Editing a minibinder against a Staphylococcus helix-turn-helix protein

The target, a helix-turn-helix domain-containing protein from Staphylococcus: METLNNILATNIRVAMAKENISITKLHLITGVARSSITDYRKGAVKQINLANLNKIANALNTKVSSLFLEGDSNGTNNHTTNQSGS

The starting minibinder, 92 residues long: SDEEDEELLEEEALQVLFYLFYKAEKTGNRRLLQVARQLQEMLENSNGRLAPLYRKLEKAILSGNREKIEKVLNSFGISYDGILEEAEEELQ

This is the structural model for those sequences.
């Protein structure tokens, strides 16, 4: 579950940043509880509710299937560690 | 009704699983395959009634057998051509 949660969390955080949508605004658009949105963003999800994820994806102008895809196409710059900088 | 909403959620789950497994198979993306299997496990735990269909879909997609894929999708009224067309657009 760690791999799925991490990819889902990253894609939701990136999509919210791209659309400039706050947790509160996303809650108001979708009806999804703020605590649930926070759990998605933190990668702390134990259960998947595809209806809620579909509402989130639509609010973020993306497909629910795209939220499970890893890749640079979502525009994330994930530079880590100093060792990669040499 | 709740029954109609449940059927829509089940159909949506099948479509998402199809897309992830299909893309993982076509691209050879092992991490995507892992994600697809993890999602399948979570969905089976939430709604065990459809677990046999999810397992059949996984096996059919990974075998590359179109007829088996169509059979699973058709059992839930999903058009293979429609879902495939959408999935191939995402491969670009």
């Amino acid at each position: 579950m760690e791999t799925l949660n991490n990819i889902l969390a990253t894609n939701i955080r990136v999509a919210m940043a791209k659309e400039n949508i706050s947790i509160t605004k996303l809650h108001l658009i979708t009806g999804v509880a703020r605590s649930s949105i926070t759990d998605y963003r933190k990668g702390a999800v134990k259960q998947i509710n595809l209806a809620n994820l579909n509402k989130i994806a639509n609010a973020l102008n993306t497909k629910v299937s795209s939220l499970f895809l890893e890749g640079d196409s979502n525009g994330t710059n994930n530079h880590t560690t100093n060792q990669s900088g040499s | 009704s709740d029954e109609e909403d449940e059927e829509l959620l089940e159909e949506e789950a099948l479509q998402v699983l199809f897309y992830l497994f299909y893309k993982a198979e076509k691209t050879g993306n092992r991490r995507l395959l892992q994600v697809a299997r993890q999602l399948q496990e979570m969905l089976e735990n939430s709604n065990g009634r459809l677990a046999p269909l999810y397992r059949k879909l996984e096996k059919a997609i990974l075998s590359g057998n179109r007829e088996k894929i169509e059979k699973v999708l058709n059992s839930f009224g999903i058009s293979y051509d429609g879902i495939l067309e959408e999935a191939e657009e995402e491969l670009q």

The site combines the target's hydrophobic L4, I48, L50, F68 and L69 with its polar N54 and S65 and charged K63 and E70. The binder meets it with helices 1 and 2 and part of helix 5. All structures and binding outcomes here are computed predictions, with no laboratory measurement behind them. Each mutant is built from and compared with the working design, the best so far. Edits always name binder residues.

How does the starting design respond to F18->Y and Y19->A in helix 1?

Prediction: The mutant is less likely to bind, by the model, and is set aside. Binder F18 has no stable target contact, while Y19 rests on target S65 and L69. Alanine probably leaves that surface uncovered, but the mutant cannot be placed reliably enough to tell.

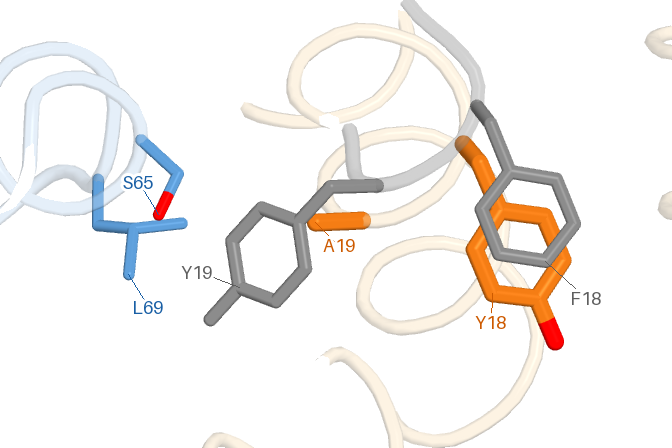
Y19->A and F18->Y near target S65 and L69, with old side chains gray, new ones orange and target residues blue. The close-ups each come from a single predicted structure, whose polar contacts are dashed; the text goes by what most predictions agree on, which may be fewer bonds.

What follows from E12->L in helix 1, S46->Q in helix 2 and E90->M in helix 5?

Prediction: The set is predicted to be strongly beneficial and becomes the working design. Leucine gives up a hydrogen bond to target N54 but packs against both N54 and L50. Glutamine reaches where serine did not, touching target Q47 and hydrogen-bonding to the I48 backbone. Methionine trades a salt bridge with target K63 for packing against K63 and S65. Added nonpolar contact and the backbone bond may both help; their shares cannot be separated.

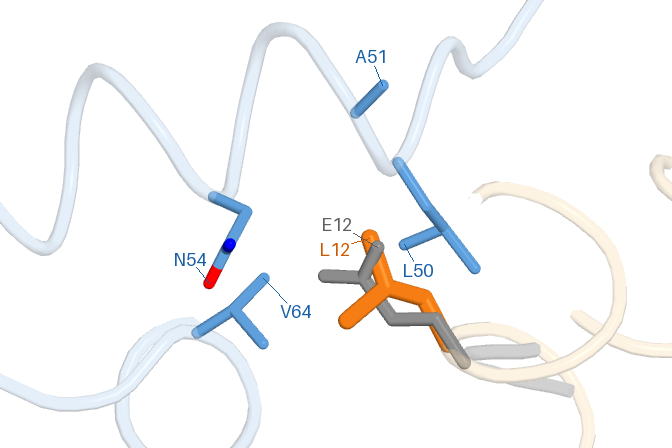
E12->L beside target L50, A51, N54 and V64.

What do L12->V and L20->F in helix 1 do alongside Q38->M in helix 2?

Prediction: They are predicted to be strongly deleterious and are dropped. Valine keeps target L50 but touches A51 in place of N54, and phenylalanine meets target S65 as well as F68. Methionine cannot make glutamine's hydrogen bonds to the target backbone at M1 and L4. Binder Y19 and K23 also lose target L69, so the cost may be spread across the interface.

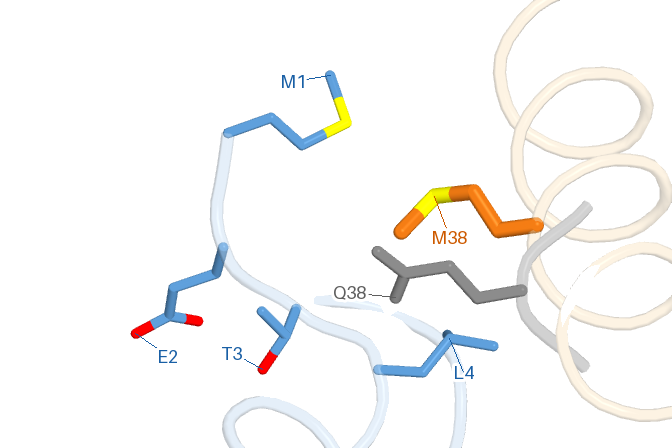
Q38->M beside target M1, E2, T3 and L4.

How does Y19->I fare with I69->A in helix 4?

Prediction: This mutant is more likely to bind, by the model, and both edits are kept. Isoleucine retains target S65 but not L69, which binder M90 now touches. Binder position 69 has no consistent target contact before or after. An aromatic ring seems unnecessary at 19, though the contacts do not clearly explain the gain.

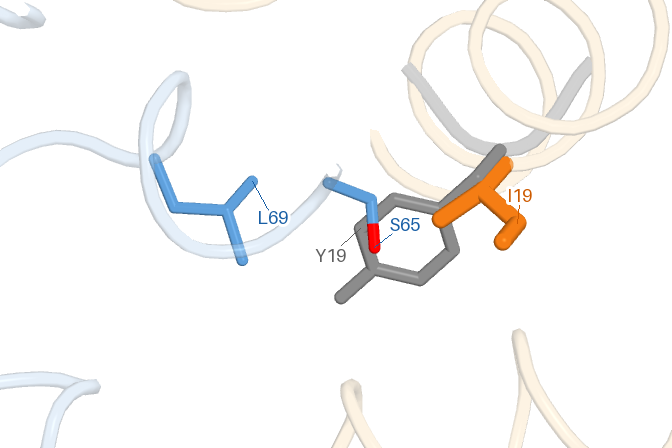
Y19->I beside target S65 and L69.

What about L53->I in helix 3 and K71->R in helix 4?

Prediction: The pair is predicted to be neutral, so the working design stands. Both swaps preserve side-chain character, and neither position steadily touches the target.

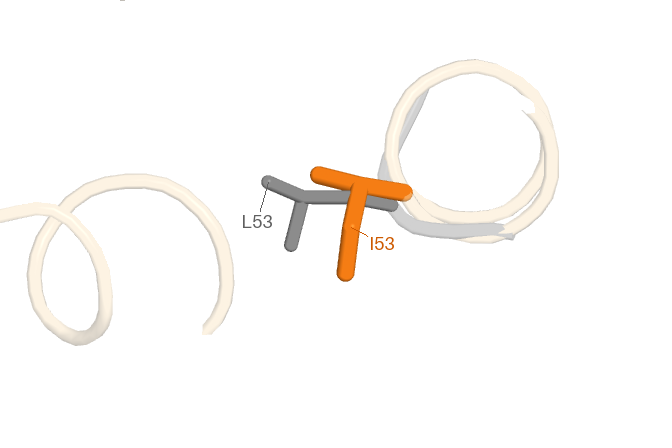
L53->I, with no target residue near enough to draw.

What happens with L12->I and, in helix 2, L43->Q?

Prediction: By the model, binding is about as likely as before, and neither edit is kept. Isoleucine covers target L50, A51 and N54 as leucine does. Glutamine stays against target L50 and adds a hydrogen bond to the I48 backbone. That gain is perhaps offset as binder L39 loses target I48 and binder M90 loses target S66.

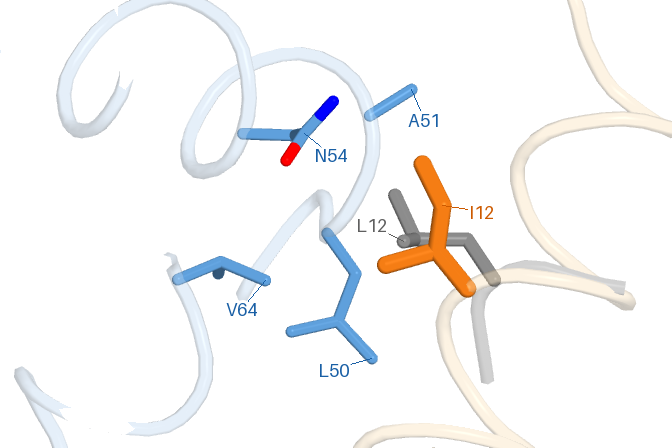
L12->I beside target L50, A51, N54 and V64.

How do V16->L in helix 1 and V35->E in helix 2 affect the design?

Prediction: The pair is predicted to be deleterious and is discarded. Both valines touch target F68, and V35 also meets target L4. The mutant binds in a different modelled pose, with leucine against target L50, V64, S65 and F68, and glutamate beside target K63, hydrogen-bonded to S65. A charge on a greasy patch may drive this rearrangement, as may the added bulk at 16.

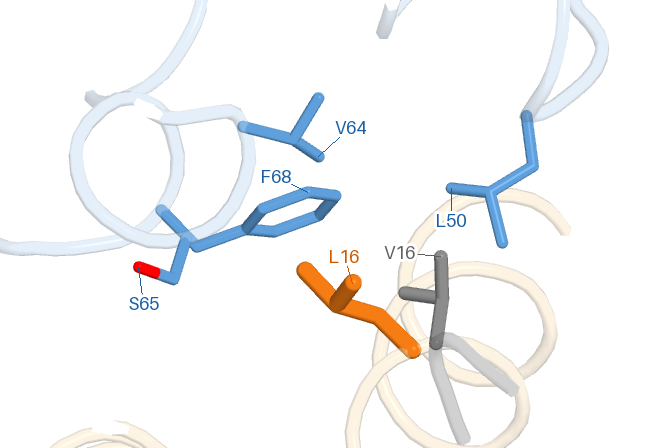
V16->L beside target L50, V64, S65 and F68.

What comes of K23->E in helix 1 and M42->L in helix 2?

Prediction: Binding becomes less likely, by the model, and the working design stays. Glutamate loses lysine's contact with target L69. Flexible methionine spans target M1, L4, Q47 and I48, whereas leucine meets target I7 and L69 in a shifted pose. Its shorter, branched shape may fit the original spot poorly.

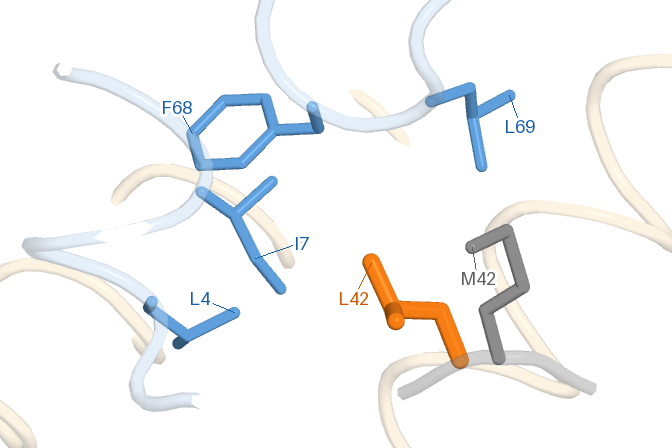
M42->L near target L4, I7, F68 and L69, with the old binder laid onto the new pose.

Suppose helix 2 takes R31->Q, E41->D and L43->K. What then?

Prediction: The mutant is far less likely to bind, by the model, and is dropped. Glutamine loses arginine's salt bridge with target E70 and only grazes T3 and E70. Aspartate lets go of target M1, and lysine brings a charge next to the target's nonpolar L50. The missing ion pair and the new charge are both plausible costs.

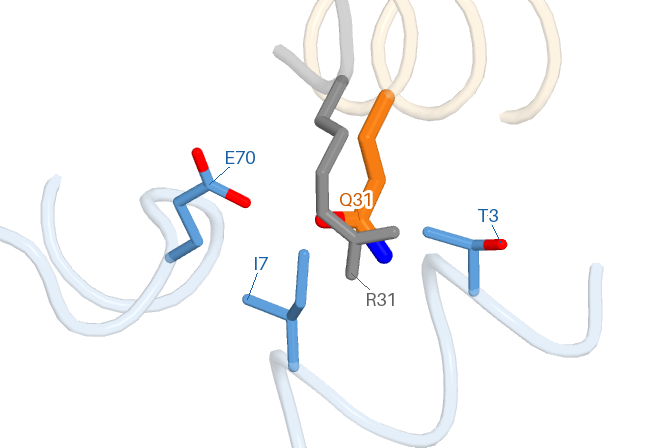
R31->Q near target T3, I7 and E70.

What is the effect of Q34->R and E41->K, both in helix 2?

Prediction: The effect is predicted to be neutral, and the edits are not retained. Arginine still touches target T3 without glutamine's hydrogen bond, and lysine loses glutamate's contact with target M1. Both lost interactions therefore look dispensable.

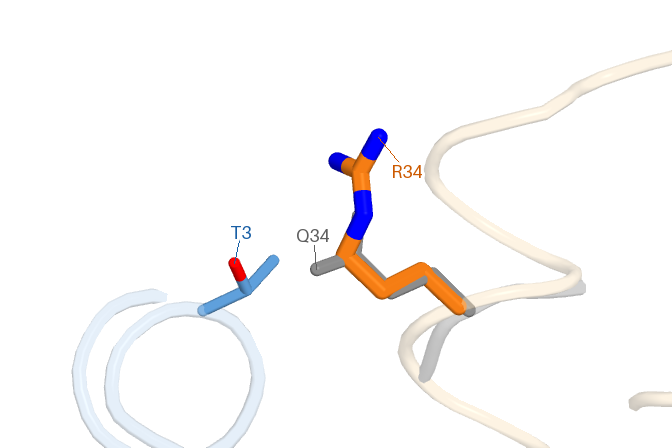
Q34->R beside target T3.

How does the binder take V16->Q, L20->N and V35->Q?

Prediction: These edits are predicted to be strongly deleterious and are left behind. The original side chains all lie against target F68. Binder Q16 still reaches it, N20 hardly does, and Q35 turns to target I7 and E70. Other binder residues lose target S65 and L69. Amides pay to shed water, which probably makes them poor partners for this hydrophobic patch.

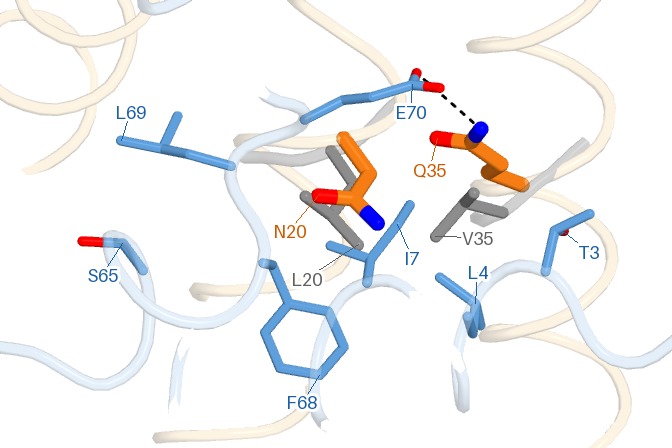
V35->Q and L20->N near target residues including L4, I7, F68, L69 and E70.

Where do Q38->A and L39->R in helix 2, with E86->K in helix 5, lead?

Prediction: The model makes binding far less likely, so the working design is unchanged. No reliable pose emerges, leaving only the old contacts to reason from. Alanine removes hydrogen bonds to the target's M1 and L4 backbone. Arginine would put charge among target L4, I48 and F68, and lysine could repel target K63.

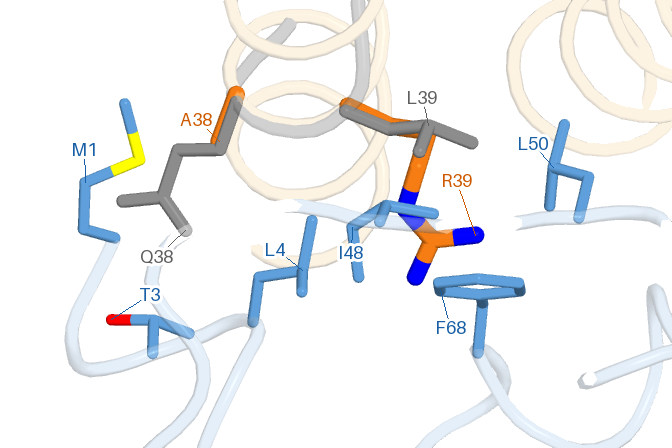
L39->R and Q38->A near target M1, L4, I48 and F68, with the mutant laid onto the earlier pose.

What results from R31->I, L43->Y and M90->L?

Prediction: The combination is predicted to be strongly deleterious and is not kept. Isoleucine touches target E70 but cannot form a salt bridge. Leucine keeps methionine's contact with target L69 while losing S65 and S66. Tyrosine hydrogen-bonds to the target backbone at I48 and L50, but binder Q46 loses its own bond to I48. The new bonds apparently do not repay these losses.

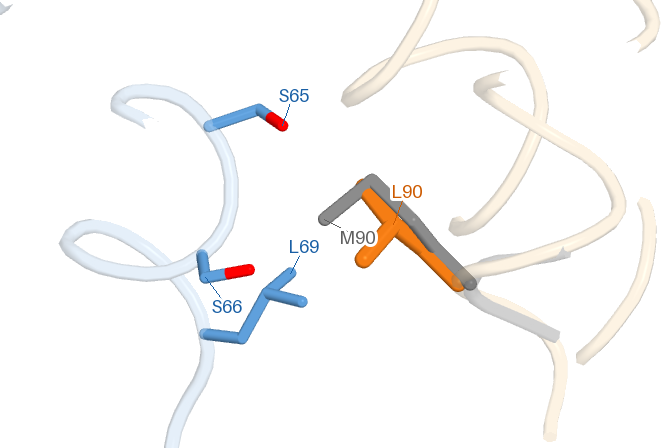
M90->L near target S65, S66 and L69.

How do the aromatic edits L9->Y in helix 1, L20->F and R31->F perform?

Prediction: This mutant is much less likely to bind, by the model, and is discarded. Tyrosine keeps target L50 but loses A51. Binder F20 retains target F68 and L69, while F31 lies against target T3, I7 and E70 without the salt bridge. Binder I19, L32 and V35 each lose contact, suggesting that the rings disturb nearby packing.

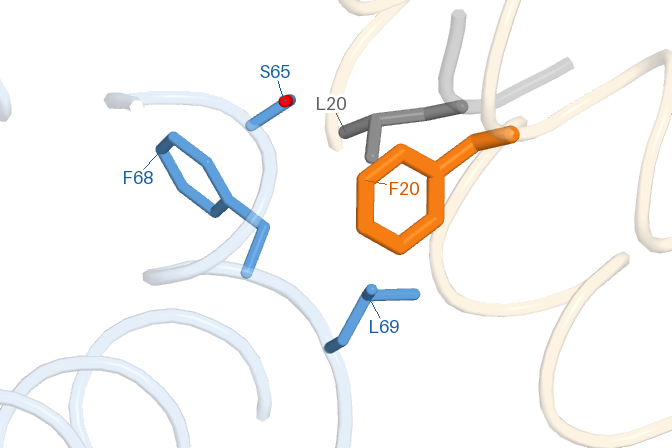
L20->F beside target S65, F68 and L69.

What if Q38->M is paired with M42->Y?

Prediction: Together they are predicted to be neutral, and the working design remains. Methionine packs against target T3 and L4 without glutamine's backbone bonds. Tyrosine keeps target M1, Q47 and I48, loses L4, and hydrogen-bonds to the I48 backbone, possibly compensating. Q38->M thus need not carry a large cost in every setting.

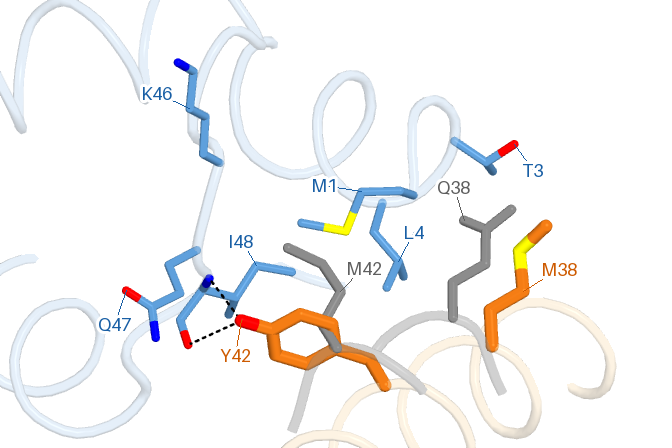
M42->Y and Q38->M near target M1, T3, L4, Q47 and I48.

What do I19->A and Q46->S bring?

Prediction: The pair is predicted to be strongly deleterious, so I19 and Q46 stay. Alanine loses target S65. Serine merely brushes target I48, giving up the backbone hydrogen bond and the contact with Q47. Reach seems to matter, although neither edit is tested alone.

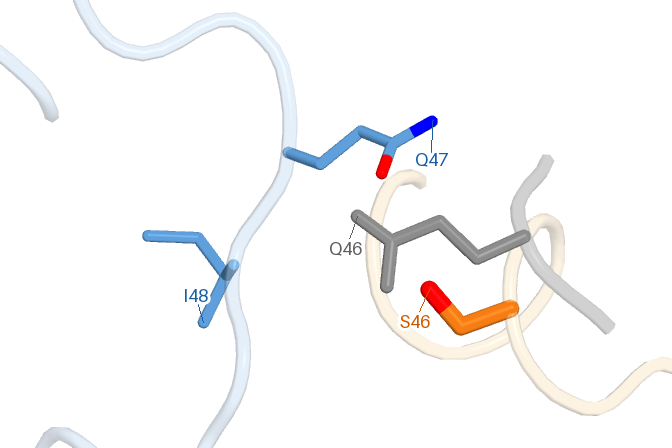
Q46->S near target Q47 and I48.

How do L9->Q and E11->R in helix 1 fare with I61->T in helix 3?

Prediction: The mutant is more likely to bind, by the model, and becomes the working design. Glutamine replaces leucine's packing against target L50 and A51 with hydrogen bonds to their backbone. Binder positions 11 and 61 make no lasting target contact either way. The new bonds are the visible explanation, but indirect help from the other edits remains possible.

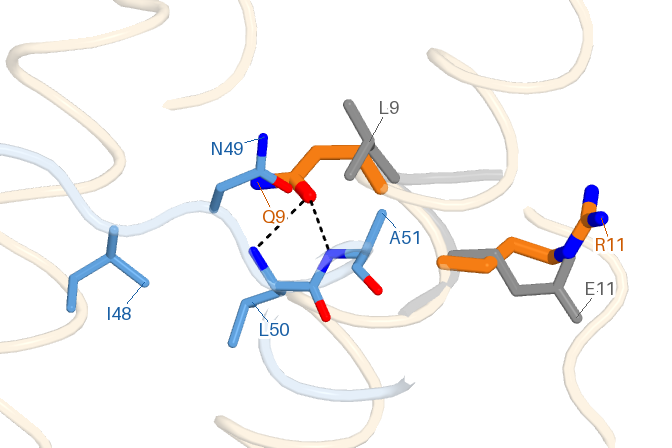
L9->Q and E11->R with target I48, N49, L50 and A51.

This last mutant is the best overall, with a confidently modelled interface, and is predicted to be far more likely to bind than the start. It carries L9->Q, E11->R, E12->L, Y19->I, S46->Q, I61->T, I69->A and E90->M.

Its sequence: SDEEDEELQERLALQVLFILFYKAEKTGNRRLLQVARQLQEMLENQNGRLAPLYRKLEKATLSGNREKAEKVLNSFGISYDGILEEAEEMLQ

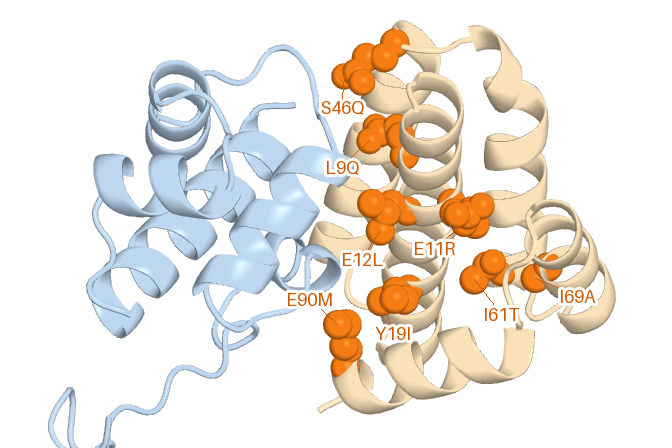
The final complex, with the target pale blue, the binder pale orange and side chains that differ from the start as orange spheres.

Because every mutant combines edits, preferences at single positions are inferences. The predictions favor a hydrophobic center of binder V16, L20, V35 and L39 around target F68. Beside it they favor leucine or isoleucine at 12 against target L50, isoleucine at 19 against target S65, methionine at 90 against target S65 and L69, and methionine or possibly tyrosine at 42 across target M1, Q47 and I48.

Among polar contacts, the predictions favor binder glutamines that reach the target backbone from 9, 46 and, less strictly, 38, plus R31 paired with target E70. Binder positions 34 and 41 look tolerant. The predictions weigh against polar or charged side chains in the hydrophobic center, phenylalanine at 20, lysine or tyrosine at 43, very short side chains at 19 and 46, and loss of the salt bridge at 31.